# Mutations in a minibinder against TadA

The target is the Flp pilus assembly complex ATPase component TadA, from Bacillaceae.

Target sequence: MNGLISIEKTAEKILTRAIVESASDIHIFFRGEGPLIQFRIDNRLVPQETLSFFEAERLIAHLKFLASMDIGEKRRPQSGAIIINLANQVVGLRLSTLPAAYLESLVIRSIPQHPSSRTVILISKHRSKFDCTPEAFPWHAHIYRYDW

Starting binder sequence: YENMSPDDLADLIFHADFILQMSSNEQIRRETRQALREMIDALRKKGYSLSDYFSEEEVRGILEIANE

Predicted structure:
């Protein structure tokens, strides 16, 4: 573990902040002087923070691990999905990676077409592996609409 | 691409478009543009169009950048 913050906590912080700010996408991409995290908020890319190359590689690898993607494969397009509990909320995320200079590019998109409702149900209808049992979670369901 | 869902292809198309807008590296741009074209073709072979996933403005931009 490099320094005082685990990679798991770093990932949780970034994802939670994106949810709080209602970002539709998270981008991790090498730009200019180094890796940059950007959120798309209200259809505008807003820089959030820069990372060292090492920090960015660790973060991307961790996210790929969570999404069951091939961590070692950096030259082919990949797509994956995560269902994760963040701040007592079950969140569905779609991830993609593409080759880029110095660092593979990673995009995270929320699964909902809207931030309002029905996100988990839409995923359940399309993929059983992605299925989140709507009525089983004692989470803050008002965000994820247990009217599945 | 043949085994990817249309949703997965749409995610990759979105991502490729972003890279092509942001990168100045000619090798990355060339490889990404080719991948974008293949992803669009795969989506169409599955019976979907870009309009199923993107707004008219987004579709126009994606097709323009794919054909540069």
């Amino acid at each position: 573990m490099n320094g005082l913050i685990s990679i798991e906590k770093t990932a949780e912080k970034i994802l939670t902040r994106a949810i709080v700010e209602s970002a539709s996408d998270i981008h991790i991409f090498f730009r200019g002087e180094g890796p940059l995290i950007q959120f798309r908020i209200d259809n505008r890319l807003v820089p959030q923070e820069t990372l060292s190359f090492f920090e960015a590689e660790r973060l991307i690898a961790h996210l790929k691990f969570l999404a069951s993607m091939d961590i070692g494969e950096k030259r082919r397009p990949q797509s994956g999905a995560i269902i994760i509990n963040l701040a007592n909320q079950v969140v569905g995320l779609r991830l993609s990676t593409l080759p880029a200079a110095y660092l593979e590019s990673l995009v995270i998109r929320s699964i909902p077409q809207h931030p309002s409702s029905r996100t988990v149900i839409l995923i359940s209808k399309h993929r059983s592996k992605f299925d989140c049992t709507p009525e089983a979670f004692p989470w803050h369901a008002h965000i994820y609409r247990y009217d599945w | 691409y043949e085994n990817m869902s249309p949703d997965d292809l749409a995610d990759l198309i979105f991502h490729a478009d972003f890279i092509l807008q942001m990168s100045s590296n000619e090798q990355i741009r060339r490889e990404t543009r080719q991948a974008l074209r293949e992803m669009i073709d795969a989506l169409r072979k599955k019976g979907y169009s870009l309009s199923d996933y993107f707004s008219e403005e987004e579709v126009r931009g994606i097709l323009e950048i794919a054909n540069e």

All structures and binding changes described here come from computation, not from laboratory measurement.

## Helix 1 beside target Leu98, Phe29 and Pro77

The first variant changes binder alanine 16 to leucine. This helix 1 alanine only grazes target Leu98. The mutation seems to leave predicted affinity intact, and the parent sequence stands. Leu16 rests against Leu98, but the binder shifts and its Ile28 loses target Ala100 and Ala101, so gains and losses may cancel.

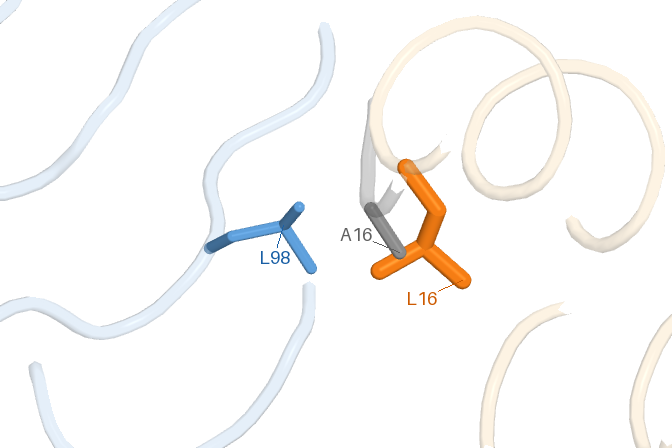
Alanine 16 to leucine beside target Leu98, with the old side chain gray, the new one orange and target residues blue. Each close-up shows one of several predicted models, with close polar atoms joined by dashes; the text goes by what most predictions agree on, which may be fewer bonds.

Methionine 22 to leucine replaces a helix 1 residue lying against target Phe29 and Arg31. With this mutation, the target is expected to find the binder a looser partner. The variant cannot be placed reliably, but a shorter, branched side chain may fit this spot poorly.

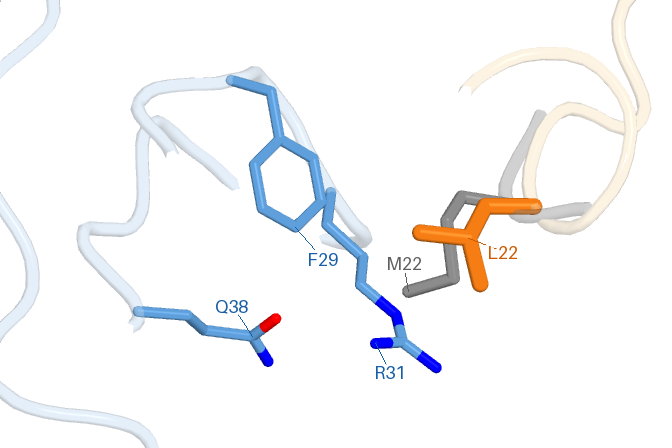
Methionine 22 to leucine, with target Phe29, Arg31 and Gln38.

Leucine 12 to methionine alters a helix 1 contact with target Pro77. The predicted binding outlook is negative. No dependable binding mode emerges; a flexible chain may cover the proline ring less well than a more rigid one.

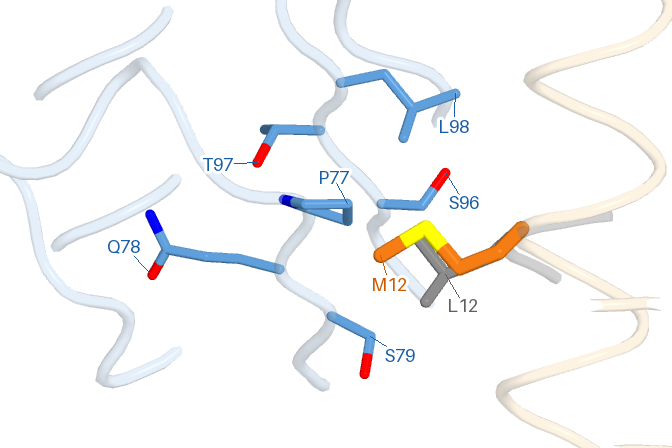
Leucine 12 to methionine, with target Pro77, Gln78, Ser79 and Ser96.

## The N-terminal loop and both helices

The next variant combines tyrosine 1 to isoleucine, aspartate 7 to isoleucine and alanine 16 to proline. The original residues touch target Pro77, brush Arg94 and graze Leu98, respectively. The set seems to diminish predicted affinity sharply, and the placement is uncertain. Proline lacks the backbone hydrogen that a helix needs, making it a plausible but unproven cause.

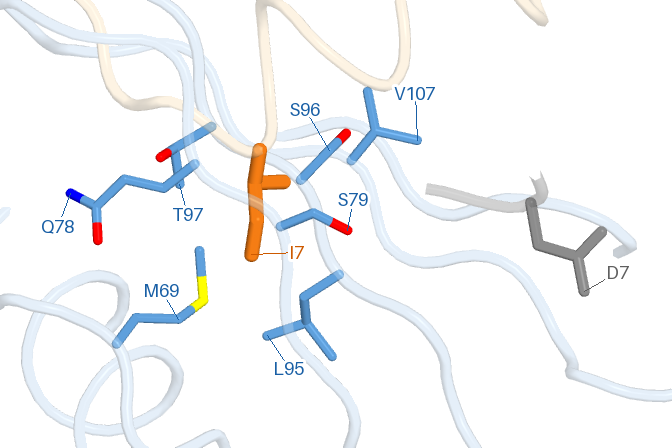
Aspartate 7 to isoleucine, overlaid on the parent's pose, with target Gln78, Ser79 and Ser96.

Serine 5 to tyrosine comes with aspartate 7 to asparagine, phenylalanine 14 to histidine and alanine 16 to asparagine. Binder Phe14 lies against target Asp25, Val107 and Arg109, while the others make little or no contact. The target is predicted to hold this variant more loosely. Its contacts are unresolved, though more polar side chains at 14 and 16 may suit target Val107 and Leu98 poorly.

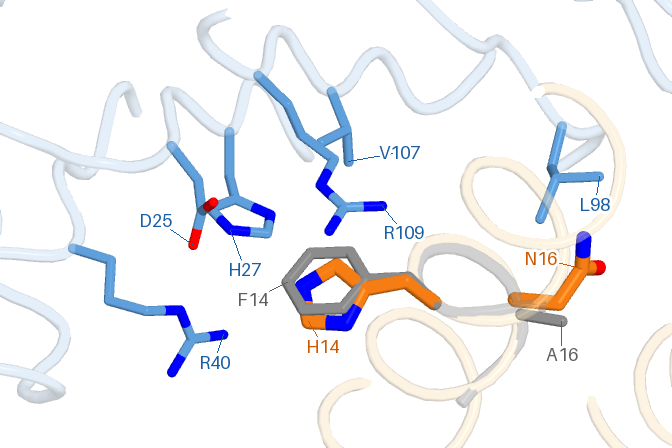
Phenylalanine 14 to histidine and alanine 16 to asparagine, overlaid on the parent's pose, with target Asp25, Leu98, Val107 and Arg109.

Another variant joins aspartate 8 to serine, aspartate 11 to glutamate, methionine 22 to phenylalanine and methionine 39 to alanine. Both aspartates form salt bridges with target Arg94; Asp8 also hydrogen-bonds to Ser79, and Asp11 pairs with Arg109. Binder Met22 meets target Phe29 and Arg31, and Met39 reaches target Pro77 from helix 2. The computed outlook is strongly negative, with no trustworthy arrangement. Altered salt-bridge geometry and lost bulk at 39 could both contribute.

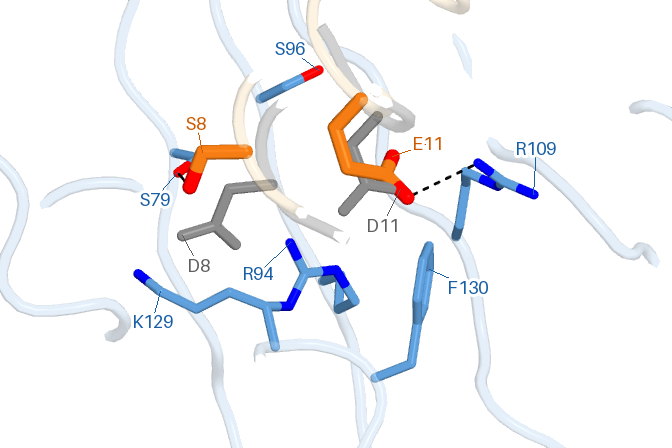
Aspartate 11 to glutamate and aspartate 8 to serine, with target Ser79, Arg94 and Arg109.

Aspartate 11 to serine, histidine 15 to lysine, methionine 22 to glutamate and isoleucine 28 to leucine are tested together. Beyond the contacts at 11 and 22, these affect the hydrogen bonds from binder His15 to target Ser96 and Ser105, and the helix 2 contact of Ile28 with target Ala100 and Ala101. Modelled affinity seems to fall steeply, and the complex is poorly defined. Trading an acid for serine and adding a lysine near the target's arginines may be costly, but no mutation is isolated.

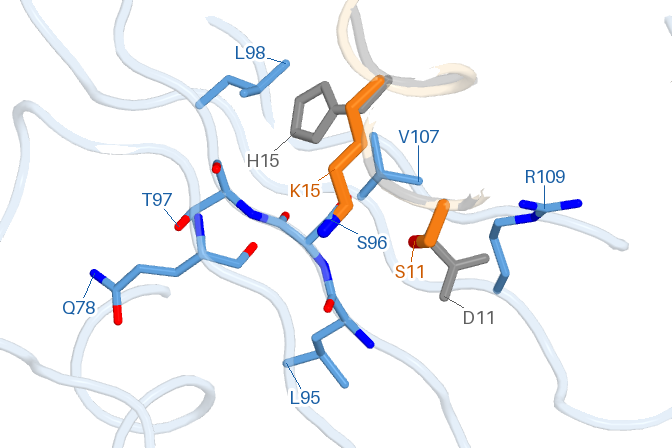
Histidine 15 to lysine and aspartate 11 to serine, overlaid on the parent's pose, with target Ser96, Leu98, Val107 and Arg109.

## The polar residues of helix 1

Histidine 15 to threonine is now tested alone. Besides bonding to the two serines, the histidine nestles among target Thr97, Leu98, Leu106 and Val107. The target is expected to find this a far looser partner. No reliable structure results, but threonine is probably too short to fill the site and reach both serines.

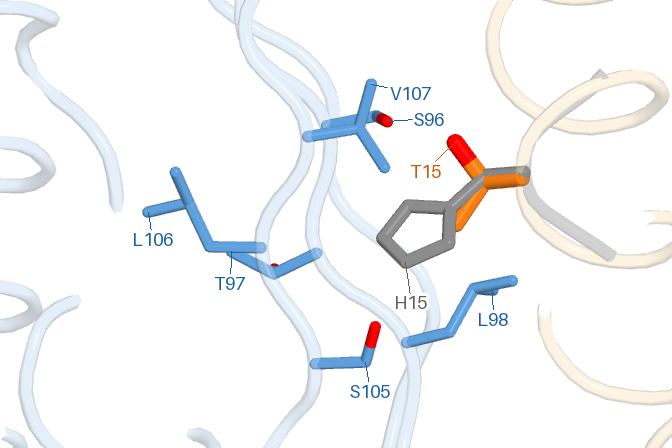
Histidine 15 to threonine, overlaid on the parent's pose, with target Ser96, Leu98, Ser105 and Val107.

Aspartate 8 to glutamine removes the acid that bonds to target Ser79 and Arg94. The predicted outlook is neutral, so the parent sequence is retained. Gln8 still touches Ser79 but makes neither bond, suggesting that both are dispensable.

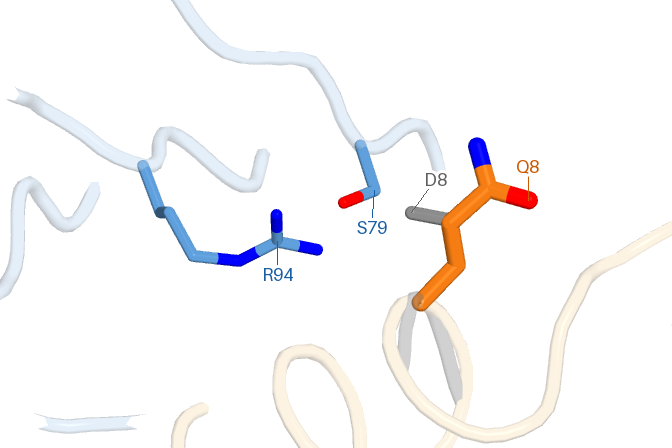
Aspartate 8 to glutamine, with the parent overlaid on the new pose, beside target Ser79 and Arg94.

Aspartate 8 to tyrosine puts a ring at the same site by target Ser79 and Arg94. This also seems to leave predicted affinity intact and is not adopted. The binder shifts, and Tyr8 contacts target Ser79 and Gly80, with a backbone hydrogen bond to Ser79. The position appears to tolerate quite different side chains.

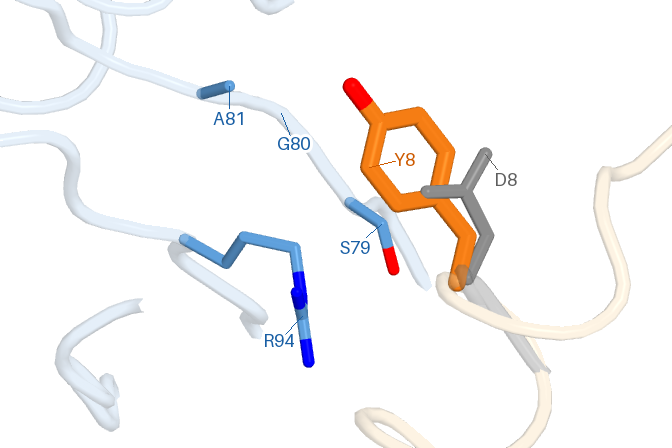
Aspartate 8 to tyrosine, with the parent overlaid on the new pose, beside target Ser79, Gly80 and Arg94.

Aspartate 11 to lysine reverses the charge facing target Arg94 and Arg109. With it, the target is predicted to bind far more weakly. The variant has no well-supported placement, and repulsion from the arginines, replacing the salt bridges, is a likely reason.

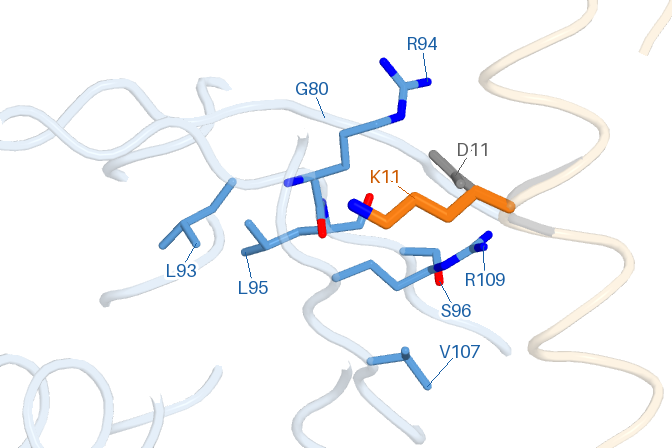
Aspartate 11 to lysine, overlaid on the parent's pose, with target Arg94 and Arg109.

## The surface around target His27 and Phe29

Aspartate 7 to glutamate, phenylalanine 14 to methionine, phenylalanine 18 to histidine and isoleucine 28 to alanine form the next variant. Binder Phe18, on helix 1, covers target His27, Phe29 and Leu45. Residues 7, 14 and 28 lie by target Arg94, Val107 and Ala100, respectively. The computed outlook is strongly negative, and the binding mode is unclear. Losing hydrophobic surface at several sites at once may be responsible.

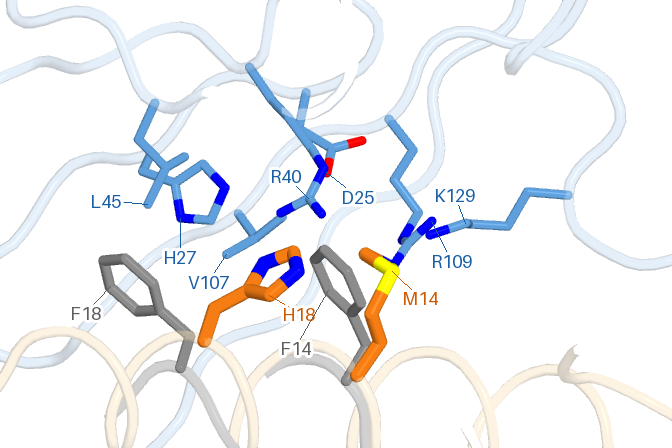
Phenylalanine 18 to histidine and phenylalanine 14 to methionine, with target Asp25, His27, Leu45, Val107 and Arg109.

Phenylalanine 18 to tyrosine is combined with methionine 22 to glutamine and methionine 39 to phenylalanine. The first two original residues share target Phe29, and the third touches target Pro77. The combination seems to enhance predicted affinity greatly and becomes the parent sequence. Tyr18 keeps the old ring contacts and hydrogen-bonds to target Gln38. Gln22 lies against target Phe29 and Leu45 and hydrogen-bonds to Arg31, while Phe39 spans target Pro77 and Leu98. Binder Ile19 and Ser23 also gain contact with Phe29. Adding hydrogen bonds without giving up hydrophobic contact probably helps, although the credit cannot be divided.

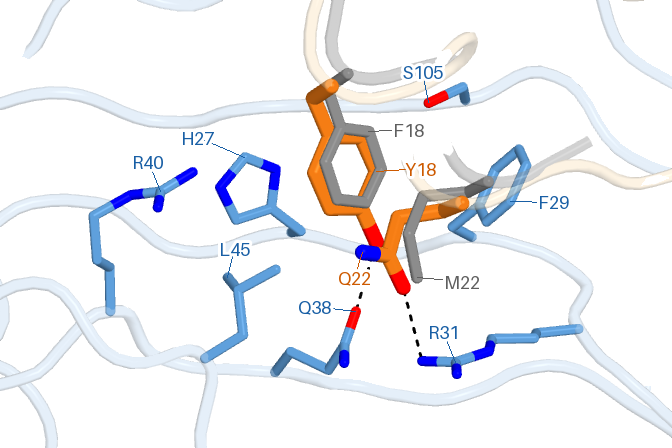
Phenylalanine 18 to tyrosine and methionine 22 to glutamine, with target His27, Phe29, Arg31, Gln38 and Leu45.

## Target Pro77 and the binder's periphery

Leucine 12 to phenylalanine enlarges a residue that touches target Pro77 and Leu98 in the new parent sequence. The target is expected to find this a tighter partner, and the mutation is carried forward. Phe12 contacts target Pro77, Gln78, Ser79 and Ser96, while binder Asp8 and Asp11 lose some close contact with target Ser79 and Arg94. A broad, rigid ring seems to fill this space better than leucine or methionine.

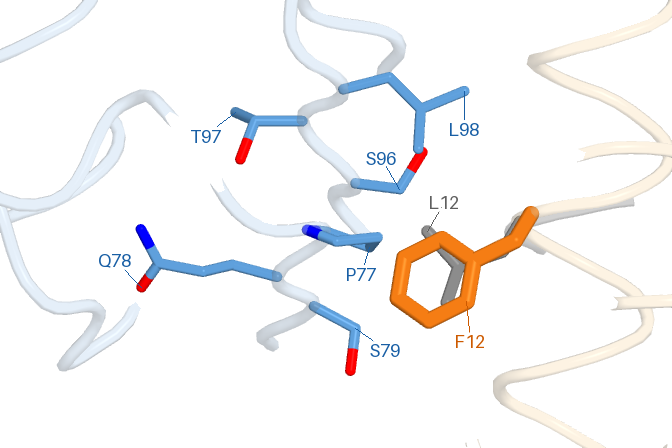
Leucine 12 to phenylalanine, with target Pro77, Gln78, Ser79 and Ser96.

Glutamate 2 to glycine, methionine 4 to phenylalanine and serine 24 to threonine, all in loops, accompany alanine 35 to leucine in helix 2. Only Met4 has a steady contact, with target Pro77. The predicted outlook is positive, and all four mutations enter the parent sequence. Leu35 now reaches target Pro99, and binder Asp8 settles back against target Ser79. Phe4 merely skims target Pro77 and Ser79, while Gly2 and Thr24 make no lasting contact. The new leucine contact may explain the gain, but it is not tested alone.

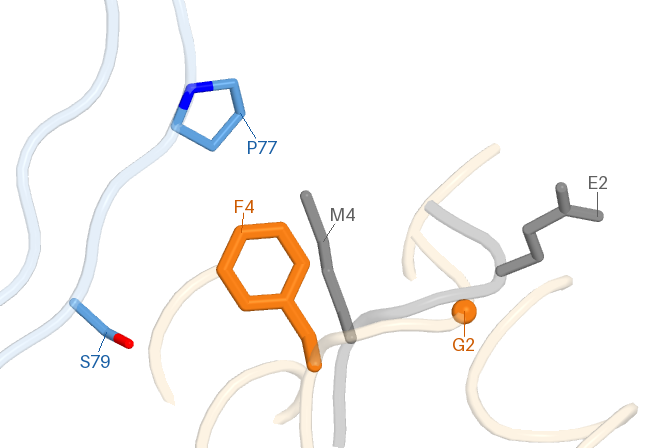
Methionine 4 to phenylalanine and glutamate 2 to glycine, with target Pro77 and Ser79.

Proline 6 to methionine changes a helix 1 residue with no persistent target contact. Predicted affinity seems unchanged, and the mutation is not kept. Met6 also stays off the target, which probably explains the result.

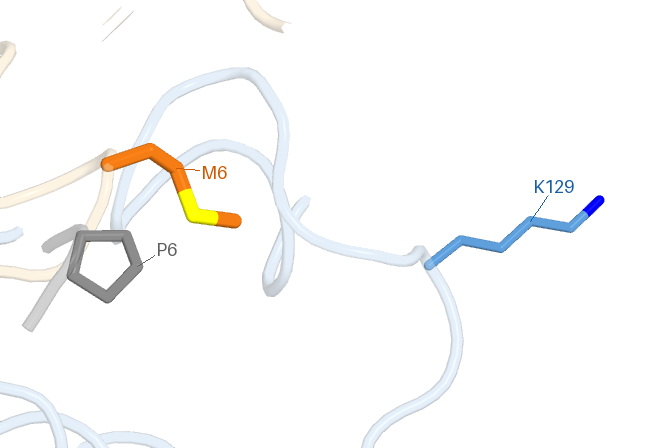
Proline 6 to methionine, with target Lys129.

## What the target wants from a binder

The best design keeps the mutations at binder positions 2, 4, 12, 18, 22, 24, 35 and 39. It is predicted to bind far better than the starting design, with a confidently modelled interface.

Final binder sequence: YGNFSPDDLADFIFHADYILQQSTNEQIRRETRQLLREFIDALRKKGYSLSDYFSEEEVRGILEIANE

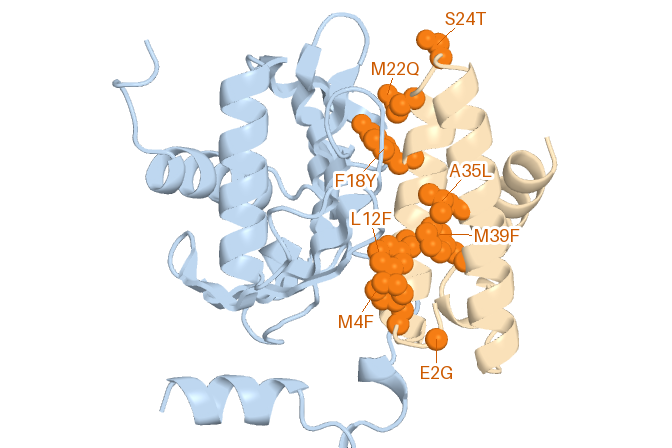
The final complex, with the target pale blue, the binder pale orange and side chains that differ from the start as orange spheres.

The predictions favor an interface carried by binder helix 1, with aspartate at 11 facing target Arg94 and Arg109 and histidine at 15 bridging target Ser96 and Ser105. They favor phenylalanine at 12 beside target Pro77, and every preferred design retains Phe14 against target Val107 and Ile19 against target Leu98.

Around target Phe29, the favored side chains combine surface contact with hydrogen bonding: tyrosine at 18 and glutamine at 22, reaching target Gln38 and Arg31. Helix 2 supplies hydrophobic cover, with Ile28 on target Ala100 and Ala101, Leu35 on Pro99, and Phe39 on Pro77 and Leu98. Support for these five positions comes from combined mutations. Binder positions 6 and 8 appear more permissive, and 16 accepts leucine.

The predictions argue most strongly against lysine at 11 and threonine at 15, and also against methionine at 12 and leucine at 22. Less directly, they discourage proline in the middle of helix 1 and shrinking several hydrophobic contact residues at once.